# Mutating an antibody Fv against a KilA-N domain-containing protein

The target is a KilA-N domain-containing protein from Gammaproteobacteria.

Target sequence: MNIIKFDFKGHQVGFNDDGWINATEAASRFGKRPNDWLILPDTVNYINALESTYQKIPYVKTSRARKDRGGGTWIHPKLAVRFARWLSVDFEIWCRAT

Starting Fv, numbered sequentially along each chain: VH: EVQLVQSGAEVKKPGASVKVSCKASGYIFTYFFMYWVRQAPGQGLEWIGEIDIQEDKTNFNEKFKSRATLTVDTSTSTAYLELSSLRSEDTAVYYCARGTEMDYWGQGTLVTVSS VL: DIQMTQSPSSLSASVGDRVTITCKASQNVDDDLAWFQQKPGKAPKGLIRSGSQRFSGVPSRFSGSGSGTDFTLTISSLQPEDFATYYCQQNYDDSVTFGQGTKVEIK

Here is the predicted structure of the unmutated complex.
Amino acid sequence: MNIIKFDFKGHQVGFNDDGWINATEAASRFGKRPNDWLILPDTVNYINALESTYQKIPYVKTSRARKDRGGGTWIHPKLAVRFARWLSVDFEIWCRAT
Amino acid sequence: EVQLVQSGAEVKKPGASVKVSCKASGYIFTYFFMYWVRQAPGQGLEWIGEIDIQEDKTNFNEKFKSRATLTVDTSTSTAYLELSSLRSEDTAVYYCARGTEMDYWGQGTLVTVSS
Amino acid sequence: DIQMTQSPSSLSASVGDRVTITCKASQNVDDDLAWFQQKPGKAPKGLIRSGSQRFSGVPSRFSGSGSGTDFTLTISSLQPEDFATYYCQQNYDDSVTFGQGTKVEIK
């Protein structure tokens, strides 16, 4: 699996050849994990809507590899914007508290 | 809410097999690995194996590799552990746990192996 | 196989005490180290992941530190509900190993 790093507000986020994003890597800068987002009813409903609207495919994959070799939770590009918005709200709240 | 509900207690004779089920709800079943861990009475936790449900790929503790089988039924969101050639030392509570961080656990299934 | 050795095997402490439990891996596990709490008759519950990150809802008196081979779980002020057995767990490479457990008893 080839991994391409992309800057997101000063954080490097890994992408694979198919445009999937390493959500574990992205969320770690905020002390968060994708698994807490993936159990939210709105997130589950959104993924179900993606399956109904576009394709019934997995939009989330887990890699057991070491972190430096692409380990973690990977999410499909169609989820990436919604996931990033979840992180941005929490980042803004965290910045105000500091 | 995430739940892992396991099948009821089992009593088996040595040499038999047991199949423990773990029904998942409250999340998308195929997005997470399932782990199996056991605990003999008064003892610590012992990893049995894991299954990547999406890829249908298993990985086992070498101790169990020849006797353990991990399967899933995605239509019912249920994972299964089958352990064959049971011995008295296989008496334990068997747990399923979701994901590589084991953030949610089933209630456990007591398997008793006695003659 | 990566062996995980906890110290101590058991301890007794008073409410309010600072409690420290250590876990040593037989080889490097980076930060792929978790801590679990188990009360009698219950499934384990995650406390710490990735060496130092608390799971959601875990009180701040629980903290984890270390990387590589030497890890520590600290309870800064022991509470009556912390009476339990604690396990470290590595999930490095293709294996999972638990420590033998540390039973914490309240005096």

All structures and outcomes here are computational predictions, not measurements.

## 1. VL Ser95Thr

VL Ser95, in CDR-L3, only grazes target Arg64. Following Ser95Thr, the Fv is predicted to bind about as strongly as before, so the starting design stays. Threonine is just as peripheral, and its extra methyl group apparently finds nothing to do.

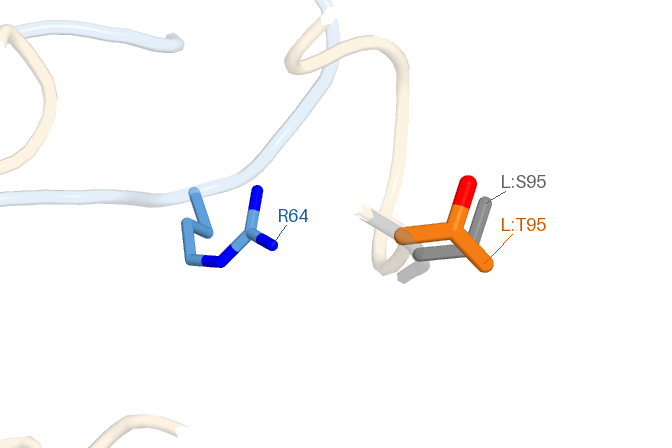
VL Ser95Thr beside target Arg64, with the old side chain gray, the new one orange and the target blue. Each close-up shows one of several predicted models, with close polar atoms joined by dashes; the text goes by what most predictions agree on, which may be fewer bonds.

## 2. VH Glu50Asp

VH Glu50, in CDR-H2, lies against target Arg64 and forms a salt bridge with it. With Glu50Asp, the complex shows improved predicted binding, and this becomes the current lead.

Aspartate keeps the salt bridge. Arg64 loses its hydrogen bonds to VH Tyr35 and VL Asn91 but gains packing from VL Asp94. The shorter acid may let the arginine settle more comfortably between the chains.

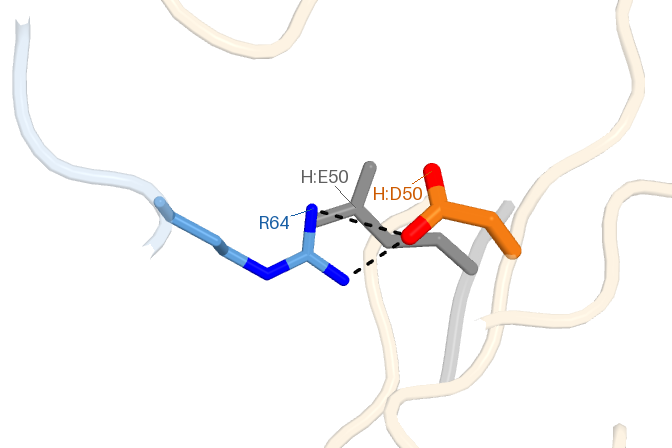
VH Glu50Asp with target Arg64.

## 3. VH Phe32Lys + VL Asp30Tyr

VH Phe32, in CDR-H1, rests on target Asn35 and Leu38, while VL Asp30, in CDR-L1, brushes target Arg66. Relative to the current lead, the pair makes a far poorer binder in the model. No reliable pose emerges. Lysine seems ill suited to replace a ring on a partly hydrophobic helix, but either mutation could be responsible.

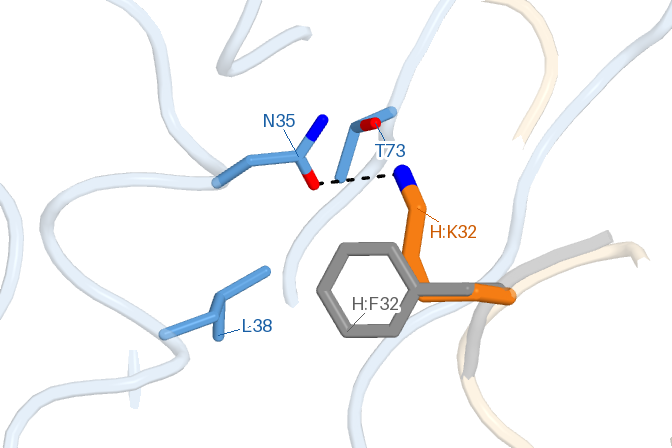
VH Phe32Lys with target Asn35, Leu38 and Thr73.

## 4. VH Ile51Val

VH Ile51 belongs to CDR-H2 but has no persistent target contact. Ile51Val probably makes little difference to binding, and the lead is unchanged. Valine also stays off the target, as one would expect of so conservative a swap.

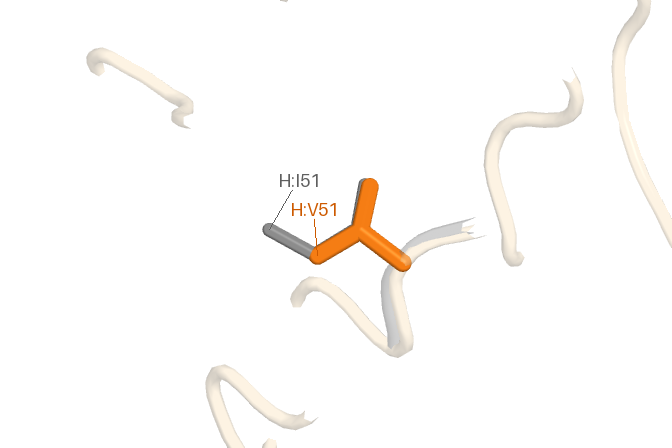
VH Ile51Val, with no target residue close enough to draw.

## 5. VH Tyr31Ile

VH Tyr31, in CDR-H1, packs against target Ile47 and Val60 and hydrogen-bonds to the backbone of target Tyr59. For Tyr31Ile, the predicted result is a loss relative to the current lead.

Isoleucine keeps only Val60, and VH Tyr104 also comes off target Ile39. Hydrophobicity alone seems insufficient here, since tyrosine adds both reach and a hydroxyl.

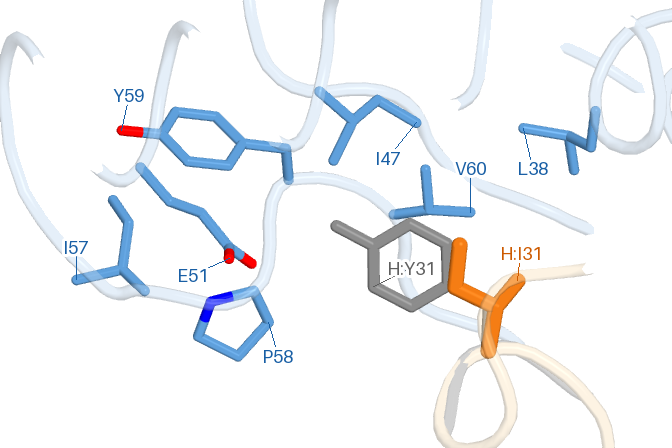
VH Tyr31Ile among target residues including Ile47, Tyr59 and Val60.

## 6. VH Asp103Asn

VH Asp103, in CDR-H3, sits against target Arg33 in a salt bridge. Following Asp103Asn, the Fv is predicted to bind much more weakly.

Asparagine only skims target Arg33 and Asn35, and the contact between VH Tyr104 and target Ile39 disappears. Because the amide is nearly the same size as the acid, the missing charge is the likely cause.

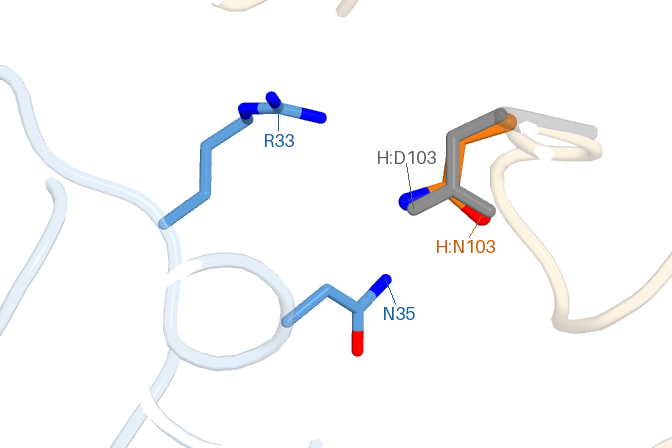
VH Asp103Asn with target Arg33 and Asn35.

## 7. VH Asp103Glu

This mutation lengthens the same partner of target Arg33 while keeping its charge. With Asp103Glu, the modelled complex shows impaired binding, though less severely than with asparagine.

The salt bridge survives, but the packing on Arg33 goes, as does that of VH Tyr104 on target Ile39. The site appears to select for length as well as charge.

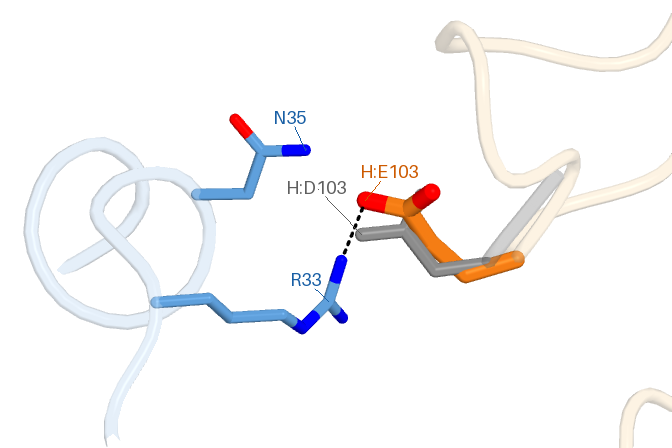
VH Asp103Glu with target Arg33 and Asn35.

## 8. VH Asp52Thr

VH Asp52, in CDR-H2, lightly touches target Thr62 and Arg64. Relative to the current lead, Asp52Thr makes a poorer predicted binder.

Threonine grazes only Thr62. Backbone hydrogen bonds appear from VH Tyr31 to target Thr62 and from VL Asp93 to Arg64, but VH Gln54, VH Tyr104 and VL Asp94 lose packing on target Pro58, Ile39 and Arg64, respectively. An acid near Arg64 may help position the interface without bridging to it directly.

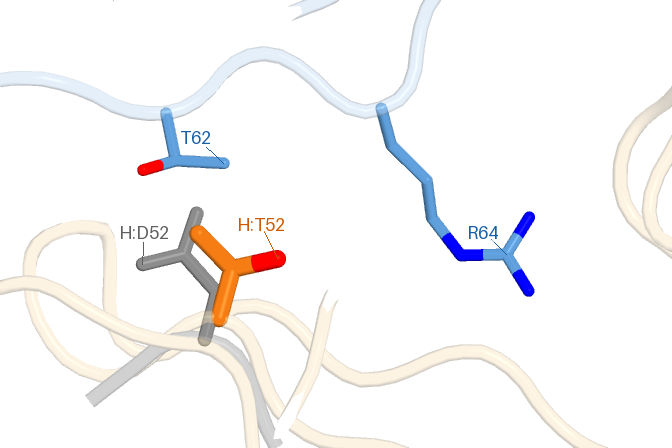
VH Asp52Thr with target Thr62 and Arg64.

## 9. VH Asp103Glu + VL Phe55Val

Both old residues contact target Arg33, VH Asp103 with a salt bridge and VL Phe55, in CDR-L2, with its ring. Together, the mutations probably impair binding.

Glutamate keeps the bridge and adds a hydrogen bond to target Asn35, while valine loses touch with the target. Asp103Glu is already unfavorable alone, so the cost of removing the ring is unclear.

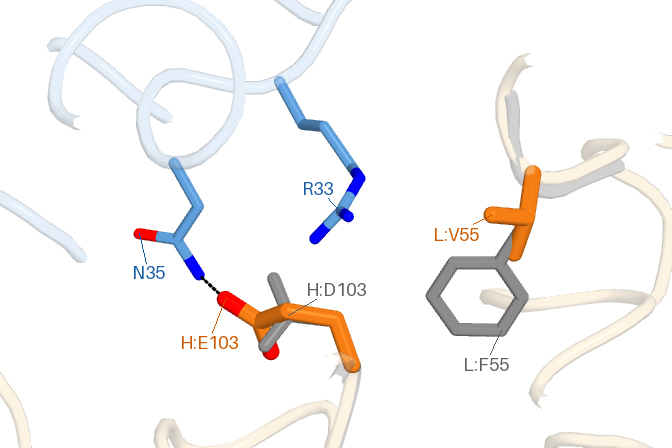
VH Asp103Glu + VL Phe55Val with target Arg33 and Asn35.

## 10. VH Tyr31Leu + VL Phe55Arg

VH Tyr31 contacts target Ile47, Tyr59 and Val60, and VL Phe55 leans on target Arg33. The computed result for this pair is a large loss against the current lead, with no dependable pose. Leucine lacks the hydroxyl, and arginine could repel Arg33, but their effects cannot be separated.

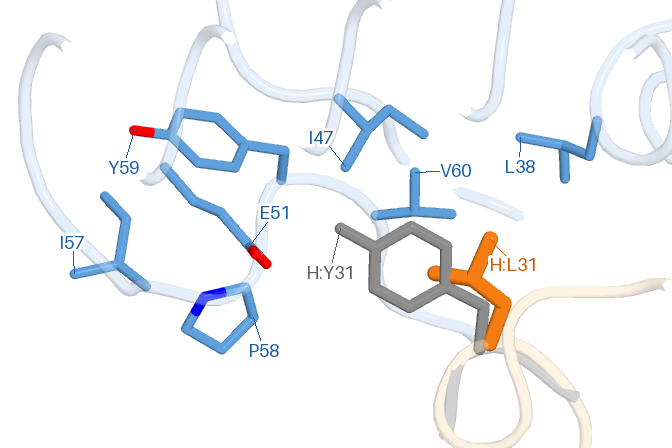
VH Tyr31Leu among target residues including Ile47, Tyr59 and Val60.

## 11. VH Asp50Gly

VH Asp50 carries the lead's CDR-H2 salt bridge to target Arg64. Following Asp50Gly, the Fv is expected to bind more weakly.

Glycine makes no lasting contact, and VL Asp94 stops packing on Arg64. Hydrogen bonds to Arg64 return from VH Tyr35 and the VL Asp93 backbone, but apparently cannot replace the charge pair. The advantage of aspartate over glutamate therefore seems to be more than making room.

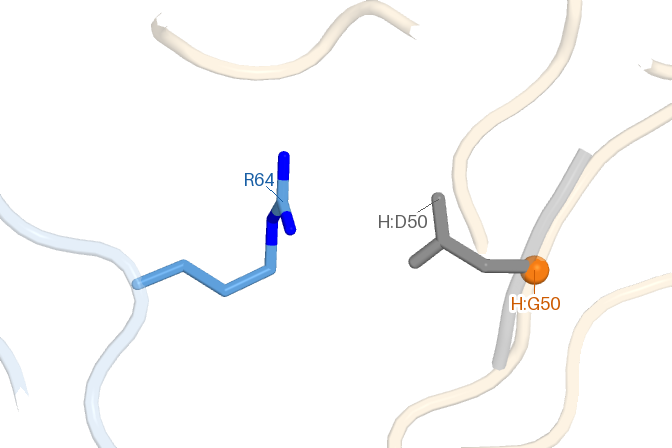
VH Asp50Gly with target Arg64.

## 12. VH Tyr27Thr + VL Asp94Asn

VH Tyr27, in CDR-H1, just reaches target Ile39, while VL Asp94, in CDR-L3, packs and forms a salt bridge with target Arg64. With both mutations, the complex shows improved predicted binding and becomes the current lead.

Thr27 remains marginal, and Asn94 keeps the packing without the bridge. VH Phe32 now reaches Ile39, VL Asp30 pairs with target Arg66, and VH Arg98 no longer crowds the like-charged target Arg33. These indirect changes may explain the gain, though neither mutation can be credited alone.

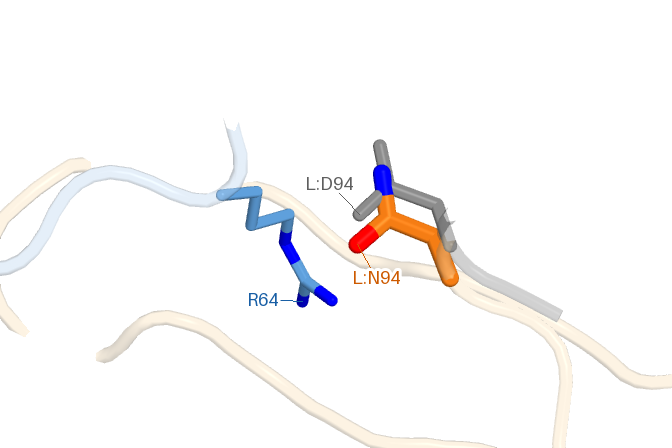
VL Asp94Asn with target Arg64.

## 13. VH Gly26Ile

VH Gly26, in CDR-H1, makes glancing contact with target Ile39 and Val44. Relative to the current lead, Gly26Ile makes a far poorer binder in the prediction.

Isoleucine finds no steady contact. VH Ile28 gains target Leu38 and Val44, and VH Tyr31 hydrogen-bonds to target Glu51, but VH Phe32 loses Ile39. The loop seems to shift, perhaps because it needs a backbone conformation that favors glycine.

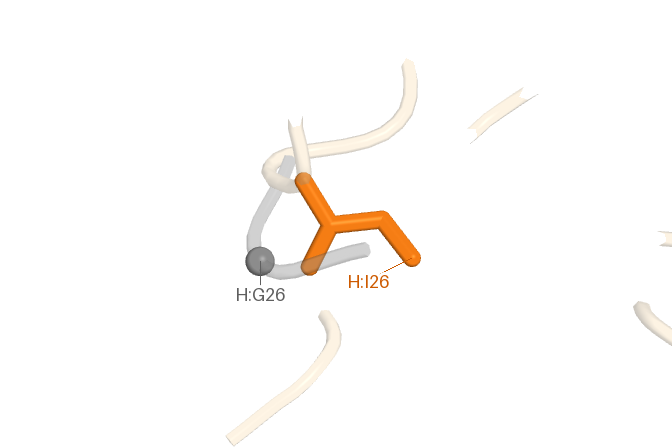
VH Gly26Ile, with no target residue close enough to draw.

## 14. VH Phe32Pro + VH Asp103Ile

VH Phe32 now covers target Asn35, Leu38 and Ile39, and VH Asp103 bridges to target Arg33. This pair probably impairs binding severely, and the model cannot place the Fv with confidence. Losing the acid fits the Asp103Asn result, and proline may also distort CDR-H1, but its share is unknown.

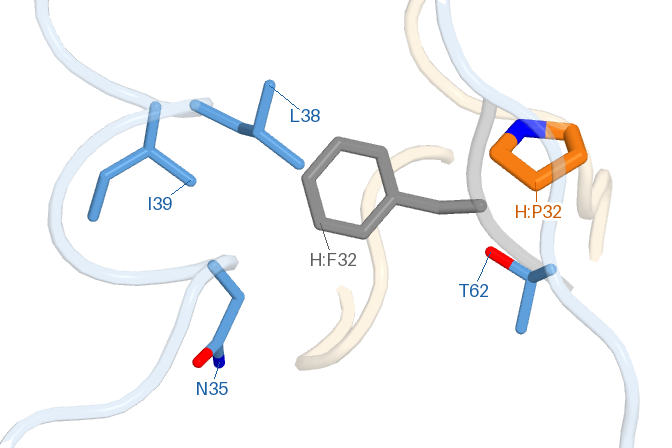
VH Phe32Pro with target Asn35, Leu38, Ile39 and Thr62.

## 15. VH Asn59Arg

VH Asn59, in CDR-H2, sits at the fringe of target Arg64. For Asn59Arg, the predicted result is a gain, making it the current lead.

Arg59 packs against Arg64 despite their like charges. Guanidinium groups can stack, and nearby VH Asp50 may offset the repulsion. VH Thr100 gains hydrogen bonds to target Arg33 and Asn35, and VH Gln54 packs on target Lys61, while VL Phe55 and Asn94 leave Arg33 and Arg64, respectively. Some of the benefit may thus be indirect.

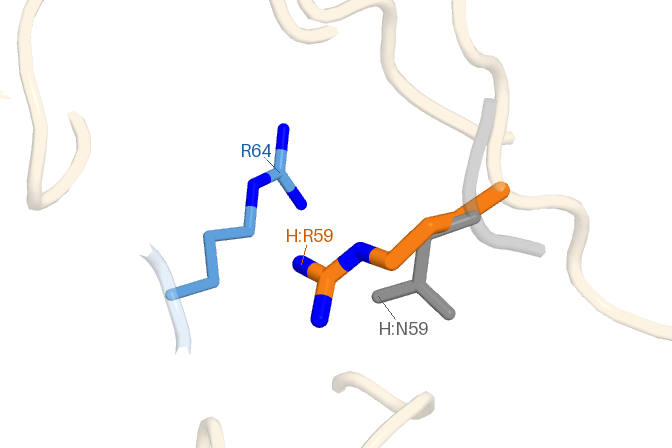
VH Asn59Arg with target Arg64.

## 16. VH Arg59Asn + VL Arg49Glu

VH Arg59 lies against target Arg64, and framework residue VL Arg49 against target Arg33, both like-charge pairings. Following these mutations, the Fv is predicted to bind much more weakly.

Glu49 forms a salt bridge with Arg33, and Asn59 packs on Arg64. VH Thr100 and Asp103 gain packing on target Asn35, but Thr100 loses its hydrogen bond there, VH Phe32 leaves Asn35, and VH Gln54 leaves target Lys61. Undoing Asn59Arg plausibly accounts for part of the loss.

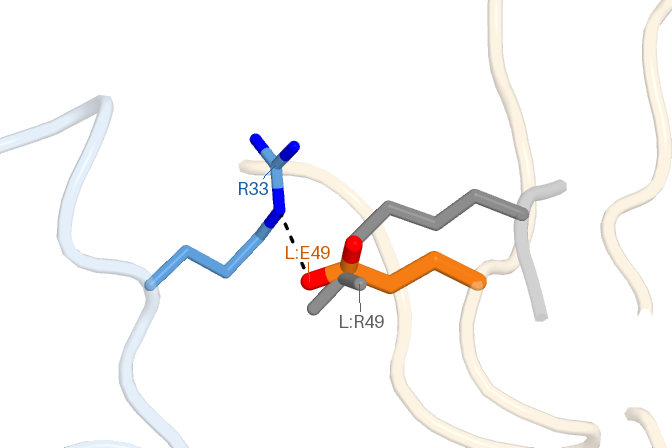
VL Arg49Glu with target Arg33.

## 17. VH Thr27Tyr + VL Arg49Glu

VH Thr27 grazes target Ile39, and VL Arg49 rests on target Arg33. With this pair, the complex shows impaired predicted binding.

Tyr27 stays peripheral, and Glu49 again bridges to Arg33. New hydrogen bonds link VH Glu101 to target Asn35 and VL Gln53 to the target Lys32 backbone. However, VH Phe32, Gln54 and Thr100 lose target Ile39, Lys61 and Arg33, respectively. Another acid may disturb an already well-paired Arg33, but Arg49Glu is never tested without a reversion.

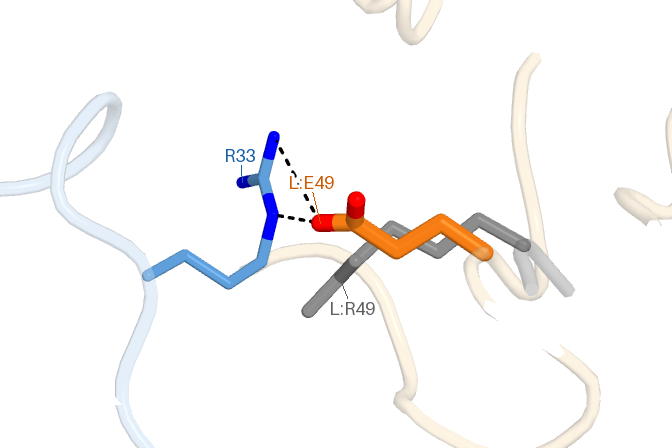
VL Arg49Glu with target Arg33.

## The final design and what the target wants

The best design is variant 15, carrying VH Tyr27Thr + VH Glu50Asp + VH Asn59Arg + VL Asp94Asn. It is predicted to bind far better than the start, with a confidently modelled interface.

Final sequence: VH: EVQLVQSGAEVKKPGASVKVSCKASGTIFTYFFMYWVRQAPGQGLEWIGDIDIQEDKTRFNEKFKSRATLTVDTSTSTAYLELSSLRSEDTAVYYCARGTEMDYWGQGTLVTVSS VL: DIQMTQSPSSLSASVGDRVTITCKASQNVDDDLAWFQQKPGKAPKGLIRSGSQRFSGVPSRFSGSGSGTDFTLTISSLQPEDFATYYCQQNYDNSVTFGQGTKVEIK

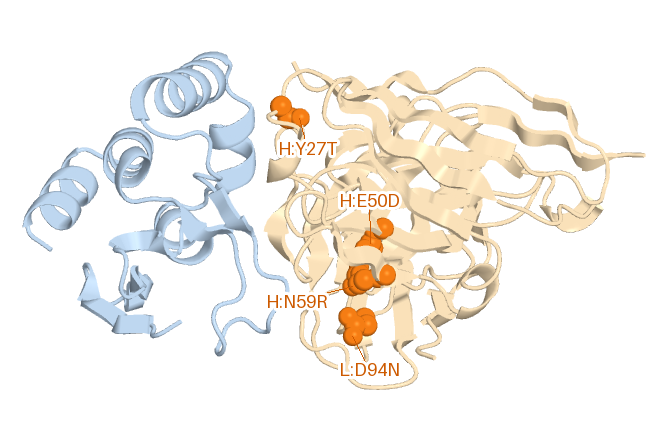
The whole final complex, target pale blue and Fv pale orange, with side chains that differ from the start as orange spheres.

The predictions favor short acids facing the target's loop arginines: aspartate at VH 103 for Arg33 and at VH 50 for Arg64. Glutamate does less well at both, and removing the charge is costly. VH Glu101 and VL Asp31 add salt bridges to target Arg33 and Lys67, and VH Asp52 is worth keeping near Arg64.

Aromatic rings cover much of the rest. VH Tyr31 spans target Ile47, Tyr59 and Val60, where isoleucine falls short. VH Phe32 and Tyr104 meet the helix around target Ile39, VH Phe33 covers target Thr62 and Arg64, and VL Tyr92 meets target Arg66, though none of these four is mutated alone.

The models argue against a bulky branched residue at VH Gly26, and against matching charges by rote. Arginine is favored at VH 59 beside target Arg64, while neither variant with a new salt bridge from VL 49 improves on the lead.